Client: The target is a DUF2018 domain-containing protein from Helicobacter: MKQKIDDIELEELALEIIDMLGVALHFAGVKPENIQKAIDAYLEEIDTIDEDKPYGQKEMIEVIERLRTKKSFLFQ
The starting nanobody, numbered sequentially, is: EVQLVESGGGQVETGGSLRLSCQASGSISGIVLIAWFRQRPGKEREFVATIIRAIRSNTYGSSVKGRFTISRDNAKSTVYLQMNSLKPEDTAVYYCYARTLRGGSWGQGTQVTVSS

Co-folded model of the target and the binder:
């Protein structure tokens, strides 16, 4: 089965982003069995951030720190 | 399973505007991105626009950049495609696509017809 080049590239980018987020959460202290739950929690948390504000590395770190406080059961 | 329902298609004159809606329902947890694709007559499906939630980024295909805008309303679980300055070449069936951690899901499509 062949997909359009754009479909495949978009899916690959999404998977790479998920993997890197998982790596970041691992080093932030998320338990191995909770990585998927932590990714879900991250995605929910970013929806609470003002869309007018910038969203880069600093803001991503802040989100993960909020998870450590709000969802401490996910962490070691 | 995520279910996607598109709406807002129709017929419009060259230079006109339409706004498409894609409402997501079901197991919407873990959606990484939502995208619009289109299939023009006799052509393969092609990328139009996406919101990548994990990095809060929007990306557009080169043929629509500057004319189309993707946006979302989280309270309604809805993603929009605002299409301005429409051209006959934009005539297509437009599909909503959502990619989750488990795989992708497609909507049924909505027809957009741009007349001269």
């Amino acid at each position: 089965m062949k997909q359009k080049i754009d479909d495949i590239e978009l899916e690959e980018l999404a998977l790479e982003i998920i993997d890197m987020l998982g790596v970041a959460l691992h080093f932030a202290g998320v338990k191995p069995e909770n990585i998927q739950k932590a990714i879900d929690a991250y995605l929910e948390e970013i929806d609470t951030i003002d869309e007018d504000k910038p969203y880069g590395q600093k803001e991503m770190i802040e989100v993960i720190e909020r998870l450590r406080t709000k969802k401490s059961f996910l962490f070691q | 399973e995520v279910q996607l329902v598109e709406s807002g298609g129709g017929q419009v004159e060259t230079g006109g505007s339409l706004r498409l809606s894609c409402q997501a329902s079901g197991s919407i947890s873990g959606i990484v991105l939502i995208a619009w694709f289109r299939q023009r007559p006799g052509k393969e499906r092609e990328f139009v626009a996406t919101i990548i939630r994990a990095i809060r980024s929007n990306t557009y295909g080169s043929s629509v950049k500057g004319r189309f805008t993707i946006s979302r309303d989280n309270a309604k679980s809805t993603v929009y495609l605002q299409m301005n300055s429409l051209k006959p070449e934009d005539t297509a069936v437009y599909y909503c696509y959502a990619r989750t951690l488990r795989g992708g899901s497609w909507g049924q499509g909505t027809q957009v017809t741009v007349s001269s």

Consultant: Every structure and outcome here is a computed prediction, with no laboratory measurement behind it.

Client: The first mutation is R53K in the binder's CDR2. The arginine forms a salt bridge with target D47 and hydrogen-bonds to the L43 backbone. Should I expect binding to be kept, gained or lost?

Consultant: A gain is predicted, so this becomes the template. Lysine preserves both interactions and also lies against target L43 and I46. Its slimmer chain probably suits this hydrophobic patch while still delivering a positive charge to D47.

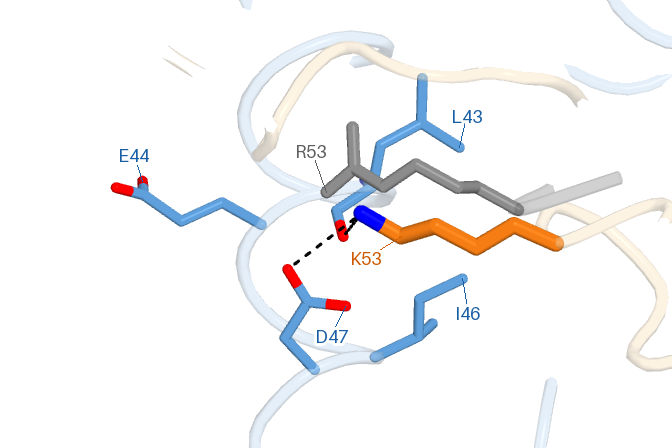
R53K beside target L43, E44, I46 and D47, with the old side chain gray, the new one orange and the target blue. The close-ups each come from a single predicted structure, whose polar contacts are dashed; only those that persist from model to model count as bonds in the text.

Client: Binder A54, in CDR2, only grazes target I17, Y42, L43, I46 and Y55. Does A54V enhance binding?

Consultant: No, predicted binding is diminished. Valine presses against target I17, I18 and L43, but binder F37 and T50 lose target L10, and binder L33 loses A14. The extra bulk may push the nanobody out of its seat.

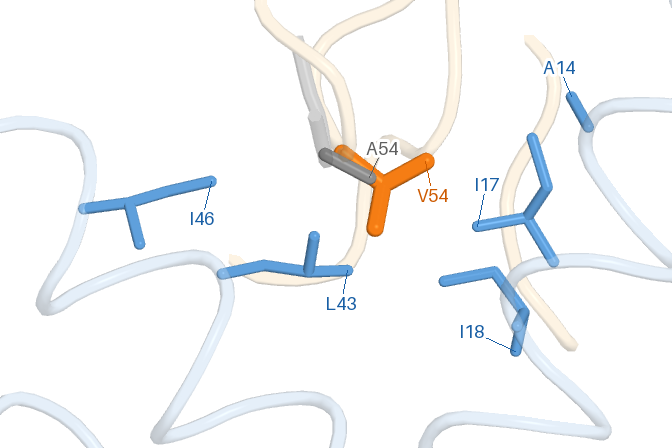
A54V with target A14, I17, I18, L43 and I46.

Client: Binder S29 rests on target E44. R56 touches target Y55 and hydrogen-bonds to the backbone of target D50 and K53, while R99 meets A14 and forms a salt bridge with E11. Do S29L, R56Y and R99G together improve or spoil binding?

Consultant: They spoil it badly in the prediction, leaving no reliable placement for the binder. Removing both arginines might matter on this acidic surface, but no single mutation can be blamed.

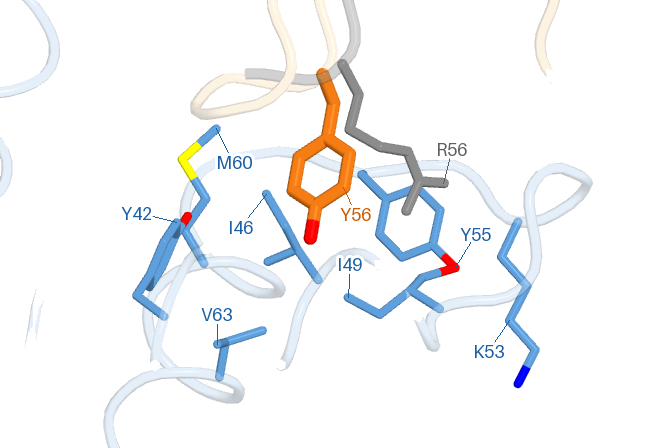
R56Y with target Y42, I46, I49, K53, Y55, M60 and V63.

Client: Binder G30, in CDR1, skims target D40 and L43. Would swapping the template for G30P improve our hit?

Consultant: No, it is a predicted setback. Proline contacts target D40, L43 and E44, but binder R102 loses its salt bridge with D40. The ring may stiffen the loop unhelpfully, and it offers these acids no complementary charge.

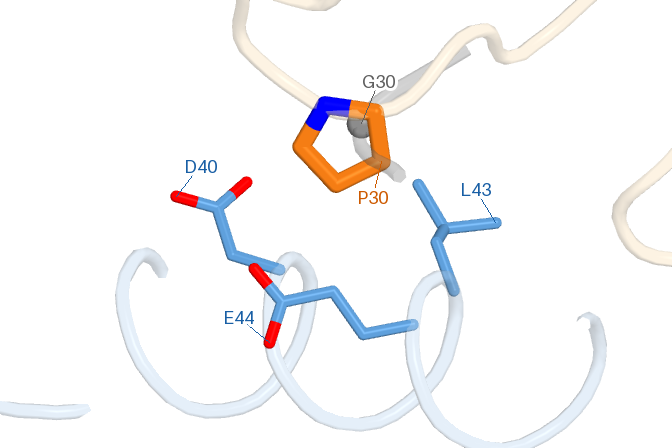
G30P with target D40, L43 and E44.

Client: Binder I55, in CDR2, sits against target M60. Is complex formation favored or disfavored by I55S?

Consultant: Disfavored, according to the model. Serine only brushes target Y55 and M60. New hydrogen bonds from binder R56 and N74 to target E51 apparently cannot replace the hydrophobic contact with methionine.

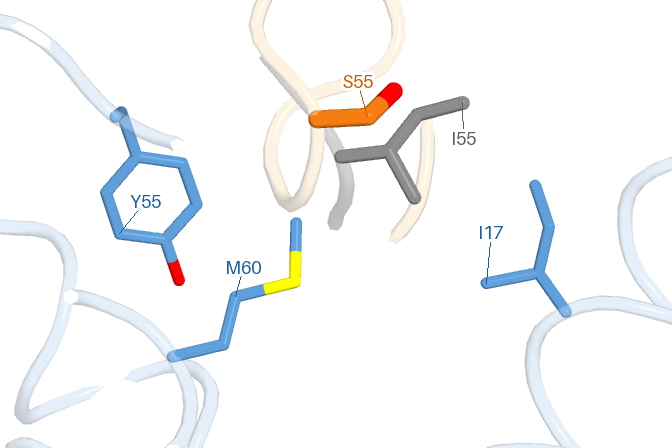
I55S with target I17, Y55 and M60.

Client: In CDR2, I52 lightly touches target L13 and I17, K53 engages L43, I46 and D47, and R56 holds the target loop from D50 to Y55. Do I52L, K53M and R56Y strengthen or weaken the complex?

Consultant: They are predicted to weaken it greatly. L52 meets target L13 and Y56 meets Y55, but the arginine's hydrogen bonds vanish and M53 merely grazes I46. Losing the salt bridge to D47 is a plausible cause, though the mutations cannot be separated.

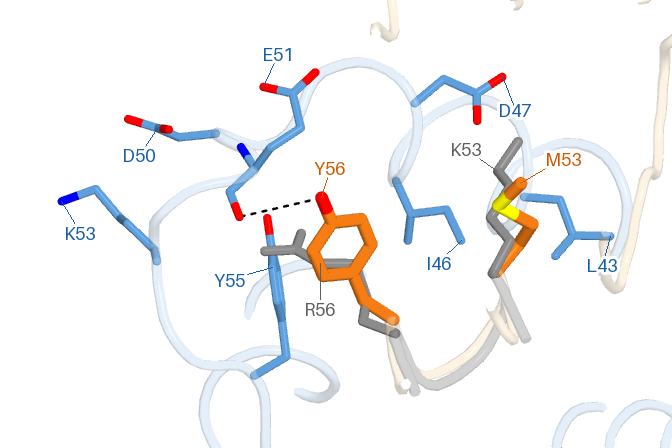
R56Y and K53M with target L43, I46, D47, D50, E51, K53 and Y55.

Client: In CDR1, L33 contacts target L10 and A14. In CDR3, R99 contacts E11 and A14, and L101 contacts I18 and I39. With L33I, R99V and L101G, is binding kept, gained or lost?

Consultant: A gain is expected, making this the template. I33 adds target L13, V99 stays against E11 and A14 without the salt bridge, and G101 hardly reaches L15 and I18. Binder V32 and I52 also settle onto target I17 and L13, respectively. A closer fit along this hydrophobic helix may explain it, but the credit belongs to the set.

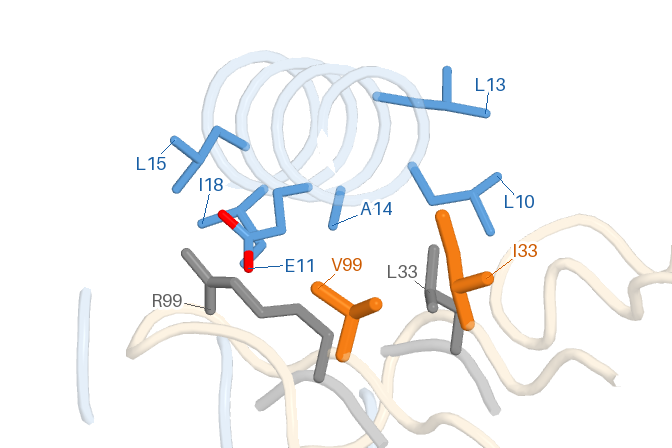
R99V and L33I with target L10, E11, L13, A14, L15 and I18.

Client: Binder V99 now lies against target E11 and A14. Is binding enhanced by V99W?

Consultant: No, the model has it diminished. Tryptophan additionally reaches target L15, but binder V32 loses A14 and I17, and I33 loses L13. The large ring probably pries CDR1 away from the helix.

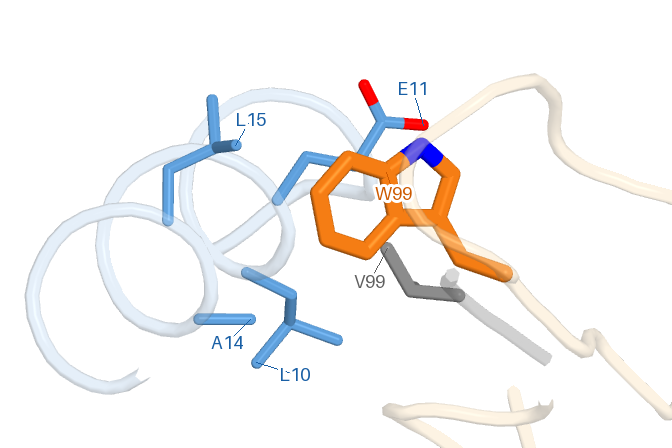
V99W with target L10, E11, A14 and L15.

Client: Binder R56 touches target E51 and Y55 and hydrogen-bonds to the backbone of target D50, E51 and K53. Does R56T tend to improve or spoil binding?

Consultant: It seems to do neither in the prediction, so the template keeps arginine. Threonine retains only target Y55, while the backbones of binder A54 and N74 gain hydrogen bonds to Y42 and E51. The arginine's bonds appear dispensable.

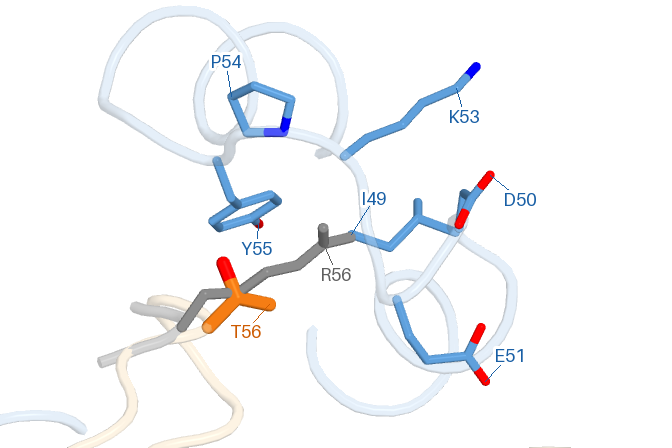
R56T with target I49, D50, E51, K53, P54 and Y55.

Client: Binder S29, in CDR1, leans on target E44. Would S29V give us a better hit?

Consultant: No, it is a lateral change in predicted binding, and serine stays. Valine touches target D40 as well as E44, but a nonpolar group presumably gains little against acids.

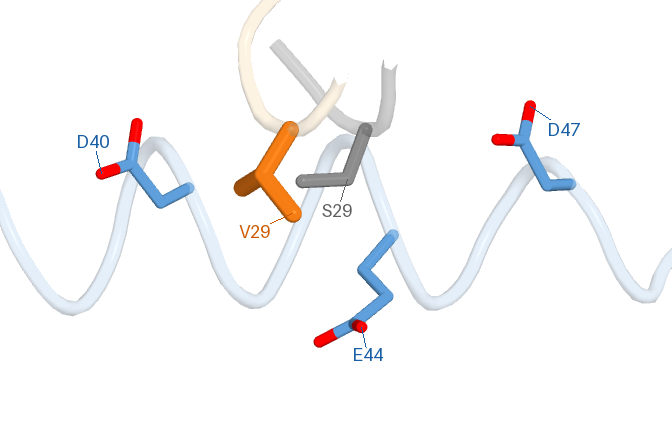
S29V with target D40, E44 and D47.

Client: Binder I31 just brushes target L43, T50 just brushes L10, and R56 grips the loop from D50 to Y55. Do I31H, T50S and R56L favor or disfavor the complex?

Consultant: They disfavor it, the model suggests. H31 and S50 make no lasting target contact, and L56 lies on I49 and Y55 without the hydrogen bonds. Since threonine was tolerated at 56, those lost bonds seem an incomplete explanation, and the cause stays uncertain.

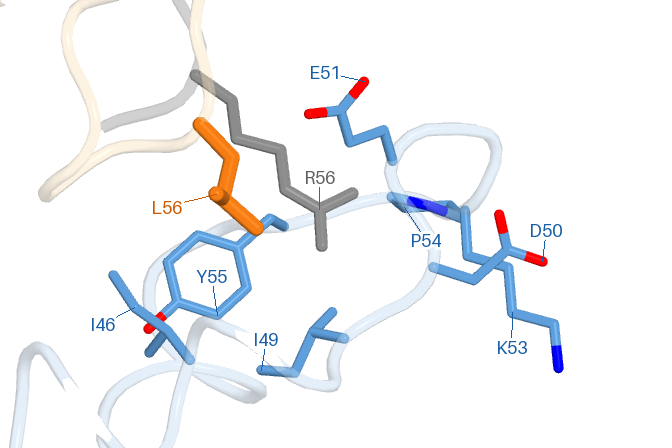
R56L with target I46, I49, D50, E51, K53, P54 and Y55.

Client: Binder A35 and T50 both skim target L10, and V99 meets E11 and A14. Do A35V, T50N and V99L strengthen or weaken the complex?

Consultant: They weaken it severely in the model, which finds no dependable binding arrangement. Each mutation enlarges a side chain facing the same helix, so crowding is possible, but there are no contacts to confirm it.

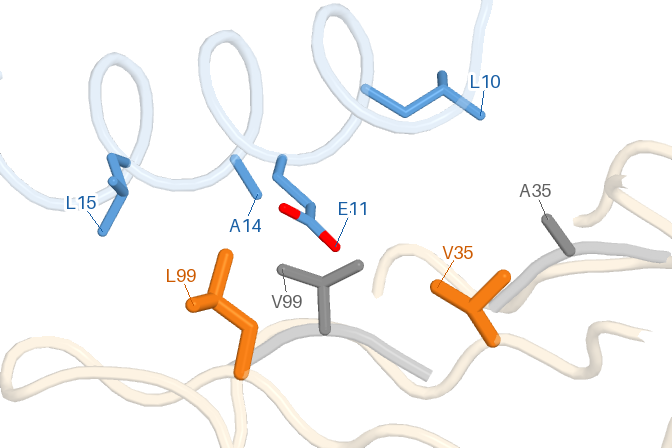
V99L and A35V with target L10, E11, A14 and L15.

Client: Binder I31, in CDR1, has only that faint contact with target L43. Would I31A alone keep, gain or lose binding?

Consultant: A loss is predicted. Alanine has no persistent target contact, and binder Y97 and G104 lose hydrogen bonds to target E11. Isoleucine may support the shape of the loops, which would also fit the design containing I31H, but its direct contact explains little.

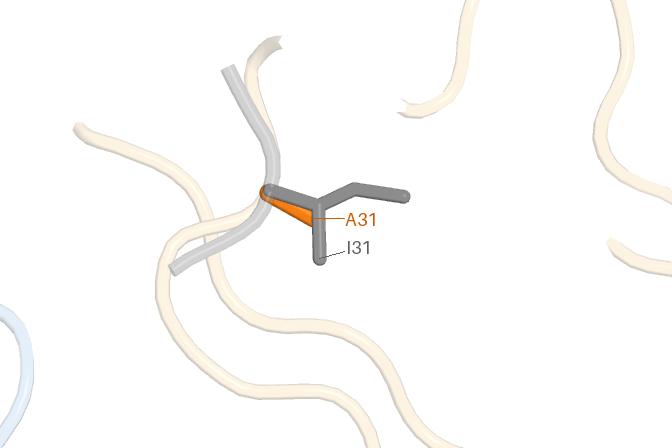
I31A, with no target residue near enough to be drawn.

Client: Back to binder R56, with its backbone hydrogen bonds and its contacts with target E51 and Y55. Does R56N enhance binding?

Consultant: No, predicted binding is essentially unaltered, and the template stands. Like threonine, asparagine keeps just the Y55 contact, so a small polar residue appears sufficient here.

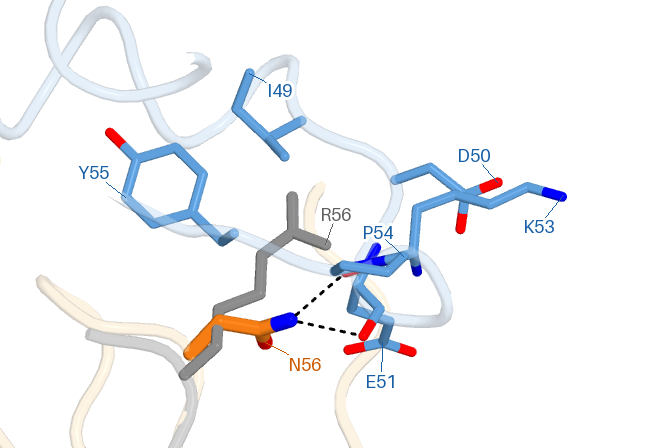
R56N with target I49, D50, E51, K53, P54 and Y55.

Client: Binder A35 comes just within reach of target L10. Does A35Y improve or spoil binding?

Consultant: It is predicted to spoil it drastically, with no trustworthy complex emerging. There is probably no room for a ring here, whether against the target helix or within the nanobody. The earlier design containing A35V is consistent with a tight space.

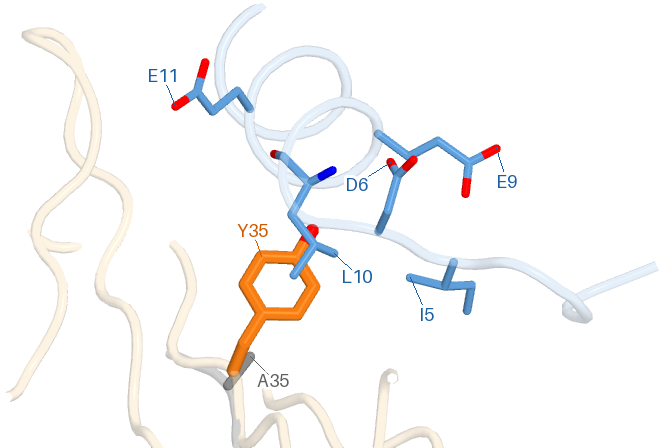
A35Y laid onto the earlier design's pose, with target I5, D6, E9, L10 and E11.

Client: Binder G30 in this template only grazes target L43. Would moving to G30K improve our hit?

Consultant: Yes, it is a predicted improvement and becomes the template. Lysine forms a salt bridge with target D40, and binder Y97 gains a hydrogen bond to the D7 backbone. Unlike proline, lysine brings a flexible, positively charged chain to this acidic patch, which probably explains the difference.

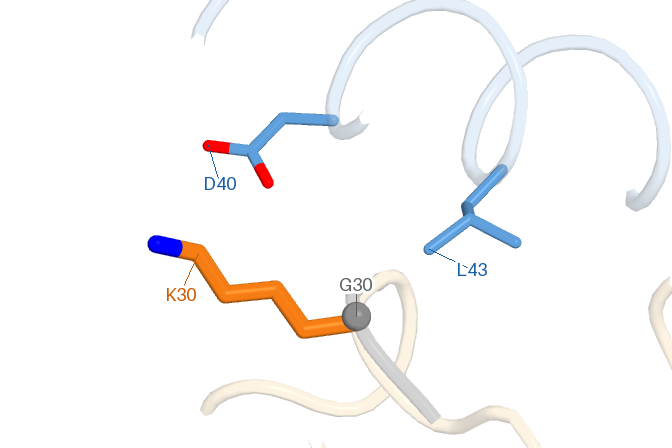
G30K with target D40 and L43.

Client: Which design is best overall?

Consultant: That one, carrying G30K, L33I, R53K, R99V and L101G. Its predicted binding is far better than at the start, with moderate confidence in the modelled interface. Its sequence is: EVQLVESGGGQVETGGSLRLSCQASGSISKIVIIAWFRQRPGKEREFVATIIKAIRSNTYGSSVKGRFTISRDNAKSTVYLQMNSLKPEDTAVYYCYAVTGRGGSWGQGTQVTVSS

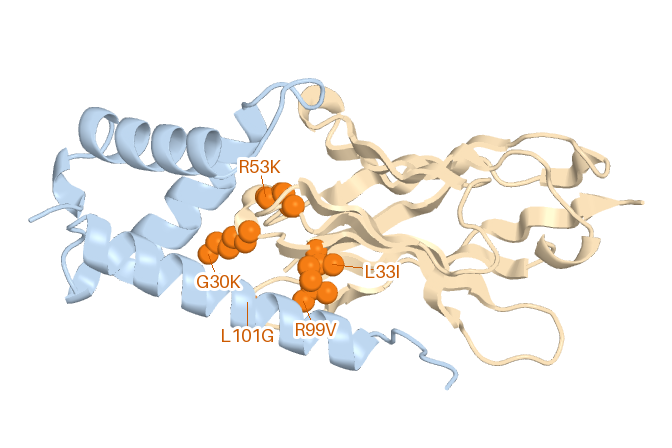
The whole final complex, with the target pale blue, the binder pale orange and side chains that differ from the start as orange spheres.

Client: What does this target want from a binder?

Consultant: The predictions favor compact hydrophobic side chains along the target helix bearing L10, L13, A14, I17 and I18, supplied by binder V32, I33, I52 and V99. Binder F37, Y97 and W106 cover the end near target D7, with Y97 and G104 hydrogen-bonding to E11. Binder I55 supplies a hydrophobic partner for target M60, and I31 is worth keeping despite its minimal contact.

They also favor positive charges facing the acids: binder K30 at target D40, K53 at D47, and framework R72 at D47 and E51. Binder position 56 accepts arginine, threonine or asparagine, and 29 accepts serine or valine.

They argue against tyrosine at binder position 35, valine at 54, tryptophan at 99 and proline at 30. Extra contacts at one position seem of little use when they cost its neighbors their fit.